The target is the IrrE N-terminal-like domain-containing protein from Polaromonas naphthalenivorans.

Target sequence: MPLTRRQPGSGPELSRRIAMSTQQVFNFLALAGLPVCWVDGASGFVPGVRILNGVLAIDPRKALASDVLHEAGHLCVVPGRFRHLMGEDVDAGVQAMLAQCRHLDPDDPLMVQVMQSGECEATAWSWAAGMHLGLDPQIIIENASFEGTGAQLRLALKMGHHFGVHGPTSGPVFPHLRRWLQTH

Starting nanobody, numbered sequentially along the chain: QVQLVESGGGLVQAGGSLRLSCAVSGRTVSTFTMGWFRQAPGKEREFVAGIRANSIRTYVADSAKGRFTISRDNAKNSVYLQMDSLKPEDTALYYCAAAEPSREIRGGDPESYDYWGQGTQVTVSS

This is the structural model for those sequences.
Amino acid sequence: MPLTRRQPGSGPELSRRIAMSTQQVFNFLALAGLPVCWVDGASGFVPGVRILNGVLAIDPRKALASDVLHEAGHLCVVPGRFRHLMGEDVDAGVQAMLAQCRHLDPDDPLMVQVMQSGECEATAWSWAAGMHLGLDPQIIIENASFEGTGAQLRLALKMGHHFGVHGPTSGPVFPHLRRWLQTH
Amino acid sequence: QVQLVESGGGLVQAGGSLRLSCAVSGRTVSTFTMGWFRQAPGKEREFVAGIRANSIRTYVADSAKGRFTISRDNAKNSVYLQMDSLKPEDTALYYCAAAEPSREIRGGDPESYDYWGQGTQVTVSS
């Protein structure tokens, strides 16, 4: 049976809307030097987005801009030399990077960056990037996200804090992340 | 040895709320990516909500966004699905599922999950 004109999520205006904001995010990430590619049917924990060997695969029809930004955060906060170790199991990726760094001084800049590559840093990065791109804050972090604490998280990020998890409370500062994005 | 036991299902009126629980034994719940799935009579099993292993990252399917919230309580080794603004089309057998952290999760694909509960029935009447 061929596709019908009534398939969910494939209407002209809905498809154009998703493609426009997702295209905007894709272009931003590509210009920043993140390995990104369009892949029909790409999917991971988040529908339409998959991390594979440090590359962000994005389904142009399913991926939401917010999901692309968040998964991109996990790739953007880690050192580029280790990015290829990142996959769908983000914690395993960071652990593999730590194993590469086990001989470094705890205050070595590389060790510090790997130690600060958790969910809080990825979320703060995605917030900073989304605000830079002018996305609706509720699109960047939805209310239902993060065990239903999305609204509280947006408030904390607006006040310069990352609430709730293994937060580096001294973590990503918006100007610092913007400078990284501008040089990579 | 890993077991998942769902509870909290029942009969509820449209517009009502219900909280499902999934008790995990044999392993620490936070080490799994946990998901809720549902299956209505005559339909395929569909993803409802998930929470990533060792993370607070959650995802809720479009059909449940704004109405359902997944959460985890490590002290009780459990995962919950809070269901608000229930509709008759939410009527289904609800399953809890767990995937090893090394699993490549293909979002919404039941074959990505290694362990399953027996399910708890949710019936929403008008």
């Amino acid at each position: 049976m061929p596709l019908t004109r009534r398939q969910p999520g494939s209407g002209p205006e809905l498809s154009r809307r998703i493609a426009m904001s997702t295209q905007q995010v894709f272009n931003f990430l590509a210009l920043a030097g993140l390995p990104v590619c369009w892949v029909d049917g790409a999917s991971g924990f988040v529908p339409g987005v998959r991390i594979l060997n440090g590359v962000l695969a994005i389904d142009p029809r399913k991926a939401l801009a917010s999901d692309v930004l968040h998964e991109a955060g996990h790739l953007c906060v880690v050192p580029g030399r280790f990015r290829h170790l990142m996959g769908e199991d983000v914690d395993a990726g960071v652990q593999a990077m730590l194993a590469q760094c086990r001989h470094l001084d705890p205050d070595d800049p590389l060790m510090v960056q790997v130690m600060q590559s958790g969910e809080c840093e990825a979320t703060a990065w995605s917030w900073a990037a989304g605000m830079h791109l002018g996305l609706d804050p509720q699109i960047i972090i939805e209310n239902a996200s993060f065990e239903g604490t999305g609204a509280q998280l947006r408030l904390a990020l607006k006040m310069g804090h990352h609430f709730g998890v293994h937060g580096p409370t001294s973590g990503p500062v918006f100007p610092h992340l913007r400078r990284w994005l501008q040089t990579h | 040895q890993v077991q998942l036991v769902e509870s909290g299902g029942g009969l509820v009126q449209a517009g009502g709320s219900l909280r499902l629980s999934c008790a995990v034994s044999g392993r620490t719940v936070s080490t799994f990516t946990m998901g809720w799935f549902r299956q209505a009579p005559g339909k395929e099993r569909e993803f409802v909500a998930g929470i990533r292993a060792n993370s607070i990252r959650t995802y809720v399917a479009d059909s449940a966004k704004g109405r359902f919230t997944i959460s985890r309580d490590n002290a009780k080794n459990s995962v919950y699905l809070q269901m608000d603004s229930l509709k008759p089309e939410d009527t289904a057998l609800y399953y809890c599922a767990a995937a090893e952290p090394s699993r490549e999760i293909r979002g919404g694909d039941p074959e990505s999950y290694d362990y399953w509960g027996q399910g708890t029935q949710v019936t929403v009447s008008s």

Every structure and every effect on binding described here comes from a computational prediction, and none is measured.

Problem: What does Asn54Asp do in the nanobody's CDR2?

Solution: The design ranks worse and is dropped. Asn54 rests against the target's Asp91, whereas the variant cannot be docked reliably. Placing one negative charge beside another is the likely cost.

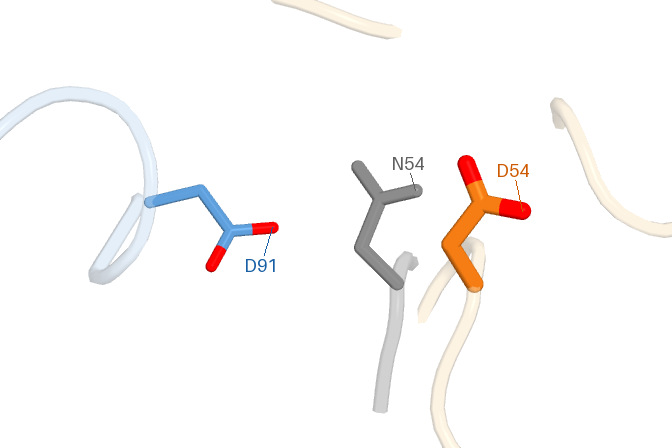
Asn54Asp near target Asp91, with the old side chain gray, the new one orange and target residues blue. Throughout, dashed lines are the polar contacts of just the one model drawn; a bond that most other predictions lack is treated as absent in the text.

Problem: How does Ile56Leu, also in CDR2, fare?

Solution: It is predicted to be harmless but no help, so the parent stays. Ile56 lies against the target's Phe146 and Val165, while leucine only grazes Glu119, Phe146 and Glu147. A new backbone hydrogen bond from framework Arg72 to target Glu147 may offset the looser fit.

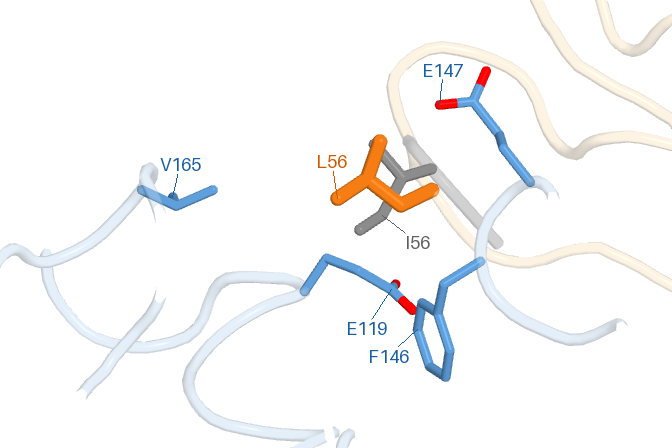
Ile56Leu with target Glu119, Phe146, Glu147 and Val165.

Problem: What happens when Tyr59Phe removes a hydroxyl from CDR2?

Solution: The substitution is predicted to diminish binding and is discarded. Tyr59 meets the target's Phe45, Pro47 and Asp67; with phenylalanine, no dependable placement emerges. The hydroxyl may suit the polar surroundings of Asp67, although the parent shows no hydrogen bond there.

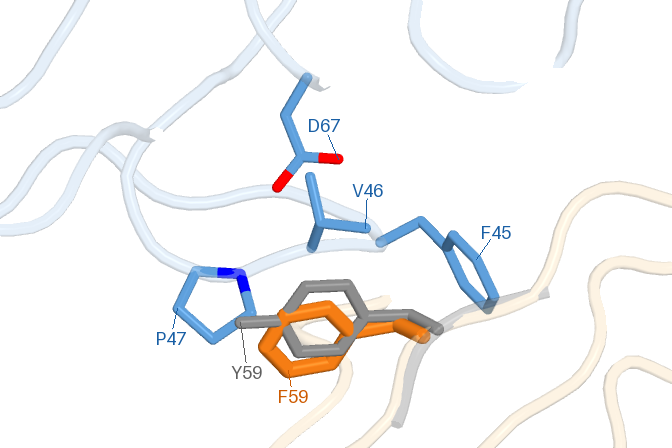
Tyr59Phe with target Phe45, Val46, Pro47 and Asp67.

Problem: What is the effect of Arg57His in CDR2?

Solution: This design ranks lower, and the parent is kept. Arg57 lies along the target's Phe45, His70 and Glu119 and forms salt bridges with Asp67 and Glu71. Histidine leaves the binding mode uncertain. Shorter and mostly neutral, it probably gives up the salt bridges without supplying enough in return.

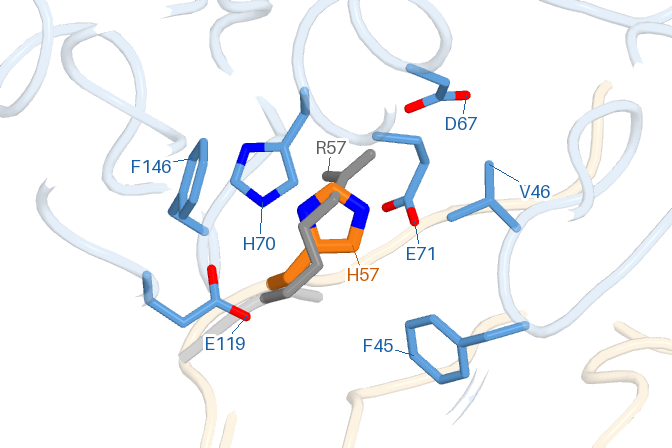
Arg57His with target residues including Phe45, Asp67, His70 and Glu71.

Problem: How does a positive charge in CDR2, from Ile56Lys, compare?

Solution: It ranks better and becomes the parent. Lysine trades isoleucine's fit against target Phe146 and Val165 for light contact with Phe146 and Glu147. Elsewhere, binder Arg52 gains a salt bridge to Glu88, Thr58 hydrogen-bonds to the backbone of Ala144, and the Arg72 backbone bonds to Glu147, though binder Ile105 loses contact with Phe45.

Leucine also brought the Arg72 bond, so that alone is an unlikely explanation. Lysine's charge may suit this acidic surface, even without a salt bridge of its own.

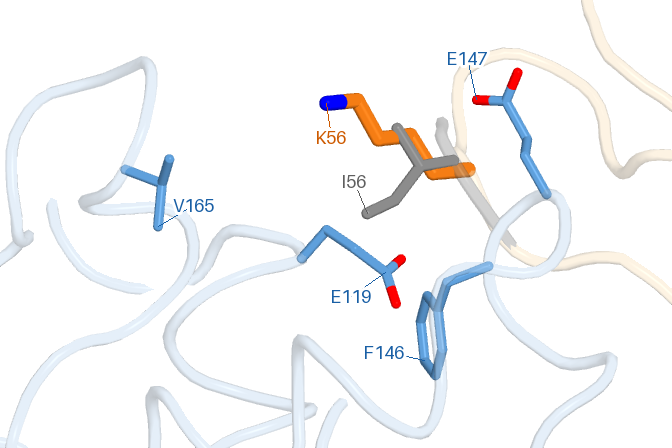
Ile56Lys with target Glu119, Phe146, Glu147 and Val165.

Problem: What comes of combining Gly50Pro, Arg52Tyr and Asn54Lys in CDR2 with Gly107Asn in CDR3?

Solution: The design ranks far worse, and none of it is carried forward. In the parent, Gly50 skims target Phe45, Arg52 touches that ring and pairs with Glu71 and Glu88, Asn54 meets Asp91, and Gly107 bonds through its backbone to Ser43 and Gly44. The variant has no trustworthy pose. Losing Arg52's salt bridges or stiffening the backbone with proline could be responsible, but the effects cannot be separated.

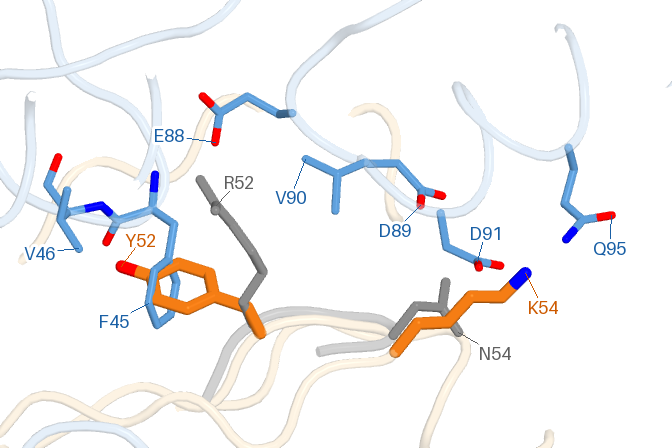
Arg52Tyr and Asn54Lys, laid onto the parent's pose, with target residues including Phe45, Glu88 and Asp91.

Problem: What does the branched side chain of Arg57Ile do in CDR2?

Solution: It is predicted to bind far worse and is rejected. In this parent, Arg57 contacts the target's Phe45, His70 and Phe146 and pairs with Asp67. With isoleucine, the model cannot settle on a complex, which suggests that hydrophobicity alone is insufficient here.

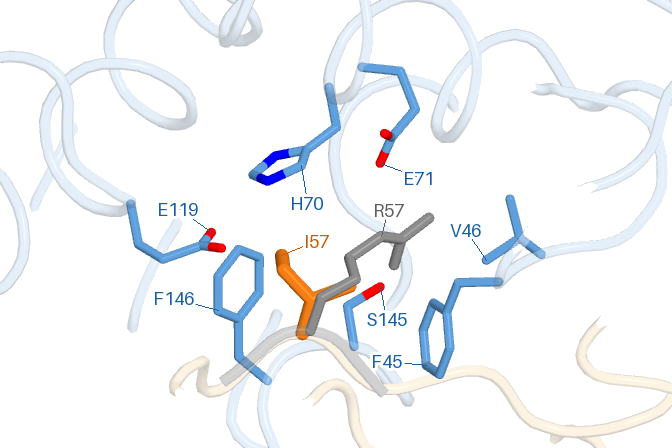
Arg57Ile with target residues including Phe45, His70 and Phe146.

Problem: And a small polar residue at the same place, Arg57Ser?

Solution: It ranks worse, so arginine stays. Serine hydrogen-bonds to the target's His70 and Glu119, but the nanobody shifts and its Thr58 no longer nestles against Glu147. The new bonds apparently cannot replace arginine's salt bridge and broad contact with the surrounding rings.

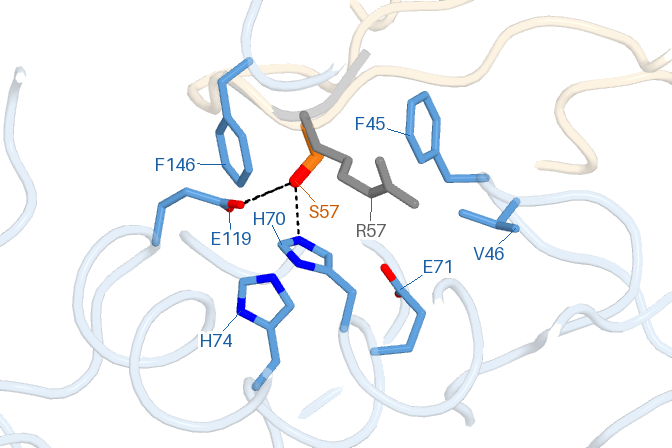
Arg57Ser with target residues including Phe45, His70 and Glu119.

Problem: How does an aromatic ring fare there, with Arg57Phe?

Solution: The substitution is predicted to boost binding, giving a new parent. Phenylalanine forfeits the salt bridge to target Asp67, keeps Phe45, His70 and Phe146, and adds Val46. This ring-lined site seems to reward a large side chain with a flat face. Arginine and phenylalanine both offer one, while isoleucine and serine do not, and histidine's ring is smaller and more polar.

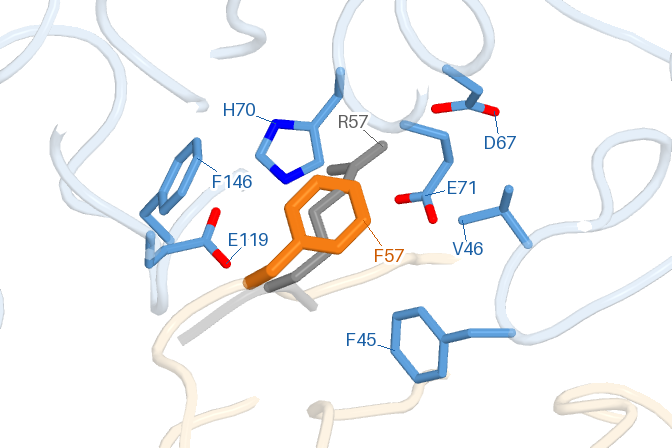
Arg57Phe with target residues including Phe45, Val46, His70 and Phe146.

Problem: What follows from Ser55Leu and Phe57His in CDR2, together with Ser102Asp and Arg106Ser in CDR3?

Solution: The combination is predicted to be very harmful and is set aside. No convincing complex is found. Leucine cannot make Ser55's hydrogen bond to target Glu119, and histidine displaces the well-seated Phe57. Ser102 has no consistent partner, and Arg106 sits near the like-charged target Arg50. The CDR2 changes are plausible causes, especially given histidine's earlier showing, but neither is isolated.

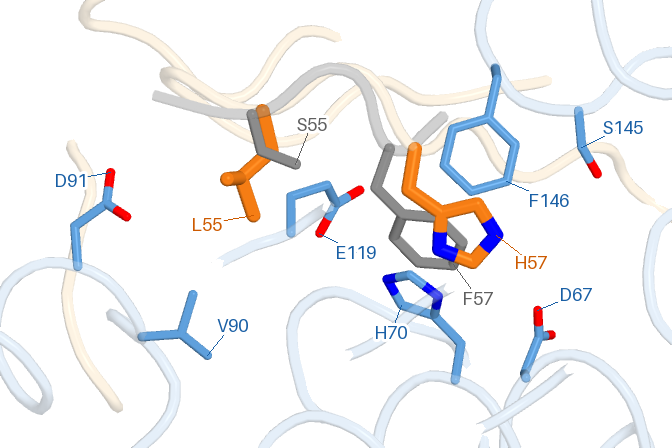
Phe57His and Ser55Leu with target residues including His70, Glu119 and Phe146.

Problem: What does Thr58Ala do in CDR2?

Solution: The design ranks lower, and threonine is retained. Thr58 hydrogen-bonds to the target's backbone at Ala144, Phe146 and Glu147, and also leans on Glu147. Alanine merely brushes this loop and Phe45. Binder Lys56 settles closer to Phe146 and Glu147, but that seemingly fails to repay the lost bonds.

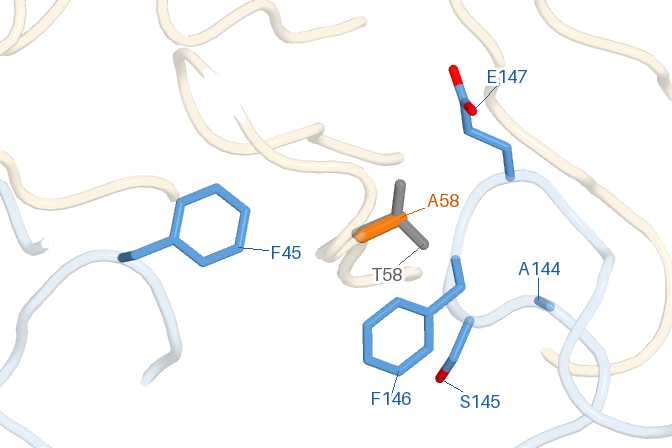
Thr58Ala with target Phe45, Ala144, Ser145, Phe146 and Glu147.

Problem: What does Gly107Asn do on its own in CDR3?

Solution: The ranking is essentially unchanged, so the parent stands. Asparagine preserves glycine's backbone hydrogen bond to target Gly44, lies against Phe45 and bonds to its backbone. The contacts do not explain why these additions bring no gain.

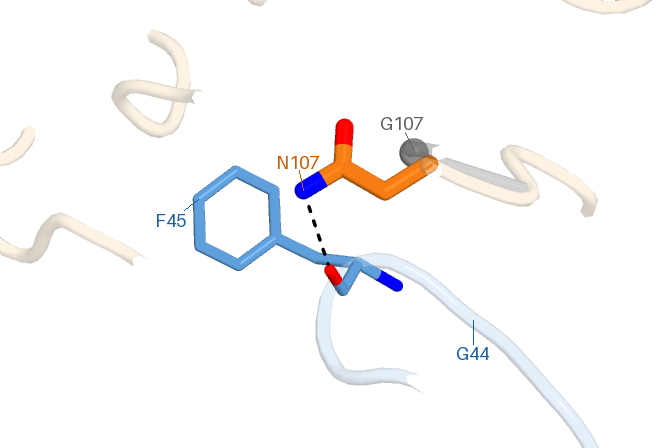
Gly107Asn with target Gly44 and Phe45.

Problem: What if Gly107Asn comes with Ile105Tyr and Arg106Lys in CDR3 and Asn54Arg in CDR2?

Solution: This design ranks higher, and all four substitutions pass into the parent. Arg54 keeps the contact with target Asp91 and adds a salt bridge, the reverse of the repulsion suspected for aspartate. Where Ile105 touches Phe45 in the outgoing parent, Tyr105 covers Gly44 too, and its backbone bonds to target Arg50. Lys106 rests on Ser43, without arginine's close approach to Arg50.

Asn107 now hydrogen-bonds with Ser43, Gly44 and Phe45 and lies along Phe45, Val46 and Pro47. Since it was neutral alone, the gain probably needs at least one of its companions, but none can be singled out.

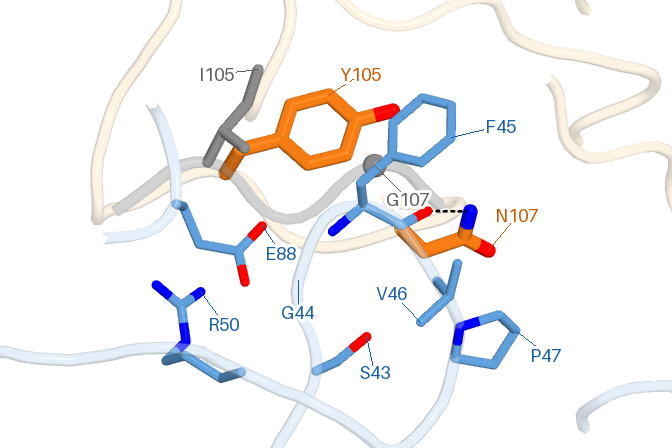
Gly107Asn and Ile105Tyr with target residues including Ser43, Gly44, Phe45 and Arg50.

Problem: How does Gly50Tyr, at the start of CDR2, turn out?

Solution: It is predicted to bind much worse and is not kept. Gly50 only just reaches target Phe45, and with tyrosine the nanobody's position becomes unreliable. A bulky ring probably crowds the space that Phe45 occupies. The earlier design containing Gly50Pro also ranked far lower, though it carried other changes.

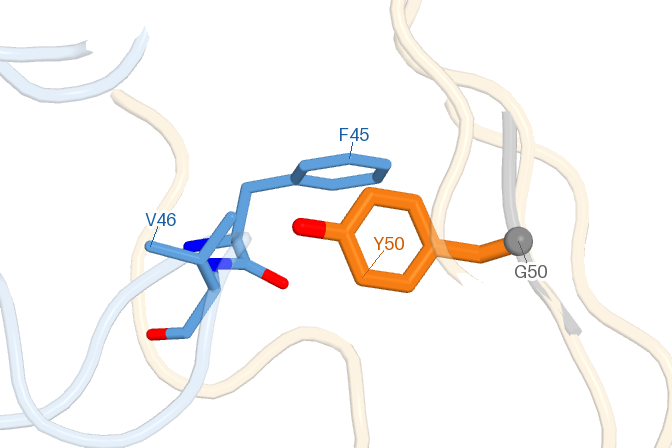
Gly50Tyr, laid onto the parent's pose, with target Phe45 and Val46.

Problem: What is the effect of Thr33Ile in CDR1?

Solution: The substitution is predicted to be helpful and is kept. Both residues sit against target Phe45, so the partner is unchanged. Isoleucine retains threonine's branching but swaps its hydroxyl for hydrocarbon, plausibly a better match for an aromatic ring.

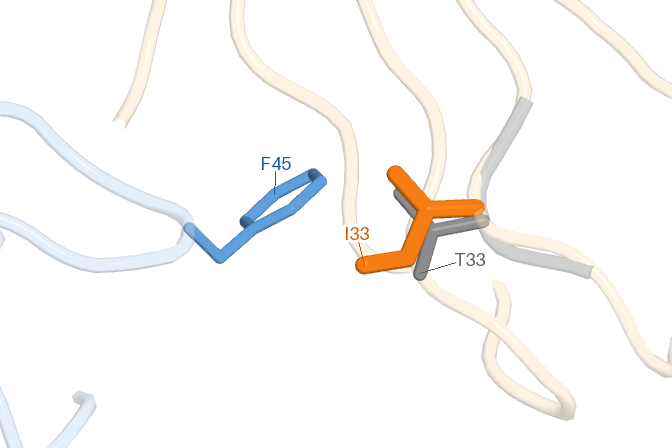
Thr33Ile with target Phe45.

The best design overall carries Thr33Ile, Asn54Arg, Ile56Lys, Arg57Phe, Ile105Tyr, Arg106Lys and Gly107Asn. It ranks far better than the starting nanobody, and its interface is predicted with confidence.

Final sequence: QVQLVESGGGLVQAGGSLRLSCAVSGRTVSTFIMGWFRQAPGKEREFVAGIRARSKFTYVADSAKGRFTISRDNAKNSVYLQMDSLKPEDTALYYCAAAEPSREYKNGDPESYDYWGQGTQVTVSS

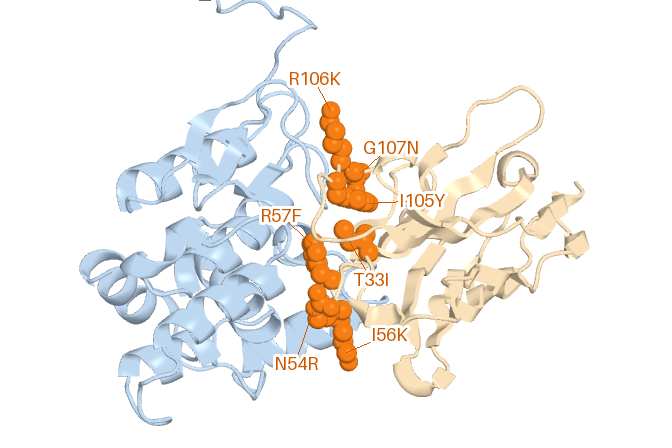
The final complex, with the target pale blue, the binder pale orange and side chains that differ from the start as orange spheres.

The predictions favor a binder that encloses the target's Phe45 with hydrophobic and aromatic side chains: isoleucine at 33, phenylalanine at 57 and tyrosine at 59, with glycine at 50 leaving room. Tyr105 and Asn107 extend the grip along the same target loop, though their support comes only from a combined design. On the target loop from Ala144 to Glu147, the preferred anchor is the hydrogen-bonding Thr58, with lysine beside it at 56.

Around this core, the favored design matches charges. Binder Arg52 pairs with Glu71 and Glu88, Arg54 with Asp91, Lys65 with Glu142 and Glu104 with Arg50, while Ser55 hydrogen-bonds to Glu119; these pairings are seen in the model but not individually tested. The predictions argue against a negative charge at 54, bulk at 50, histidine, isoleucine or serine at 57, and removing the hydroxyl at 58 or 59.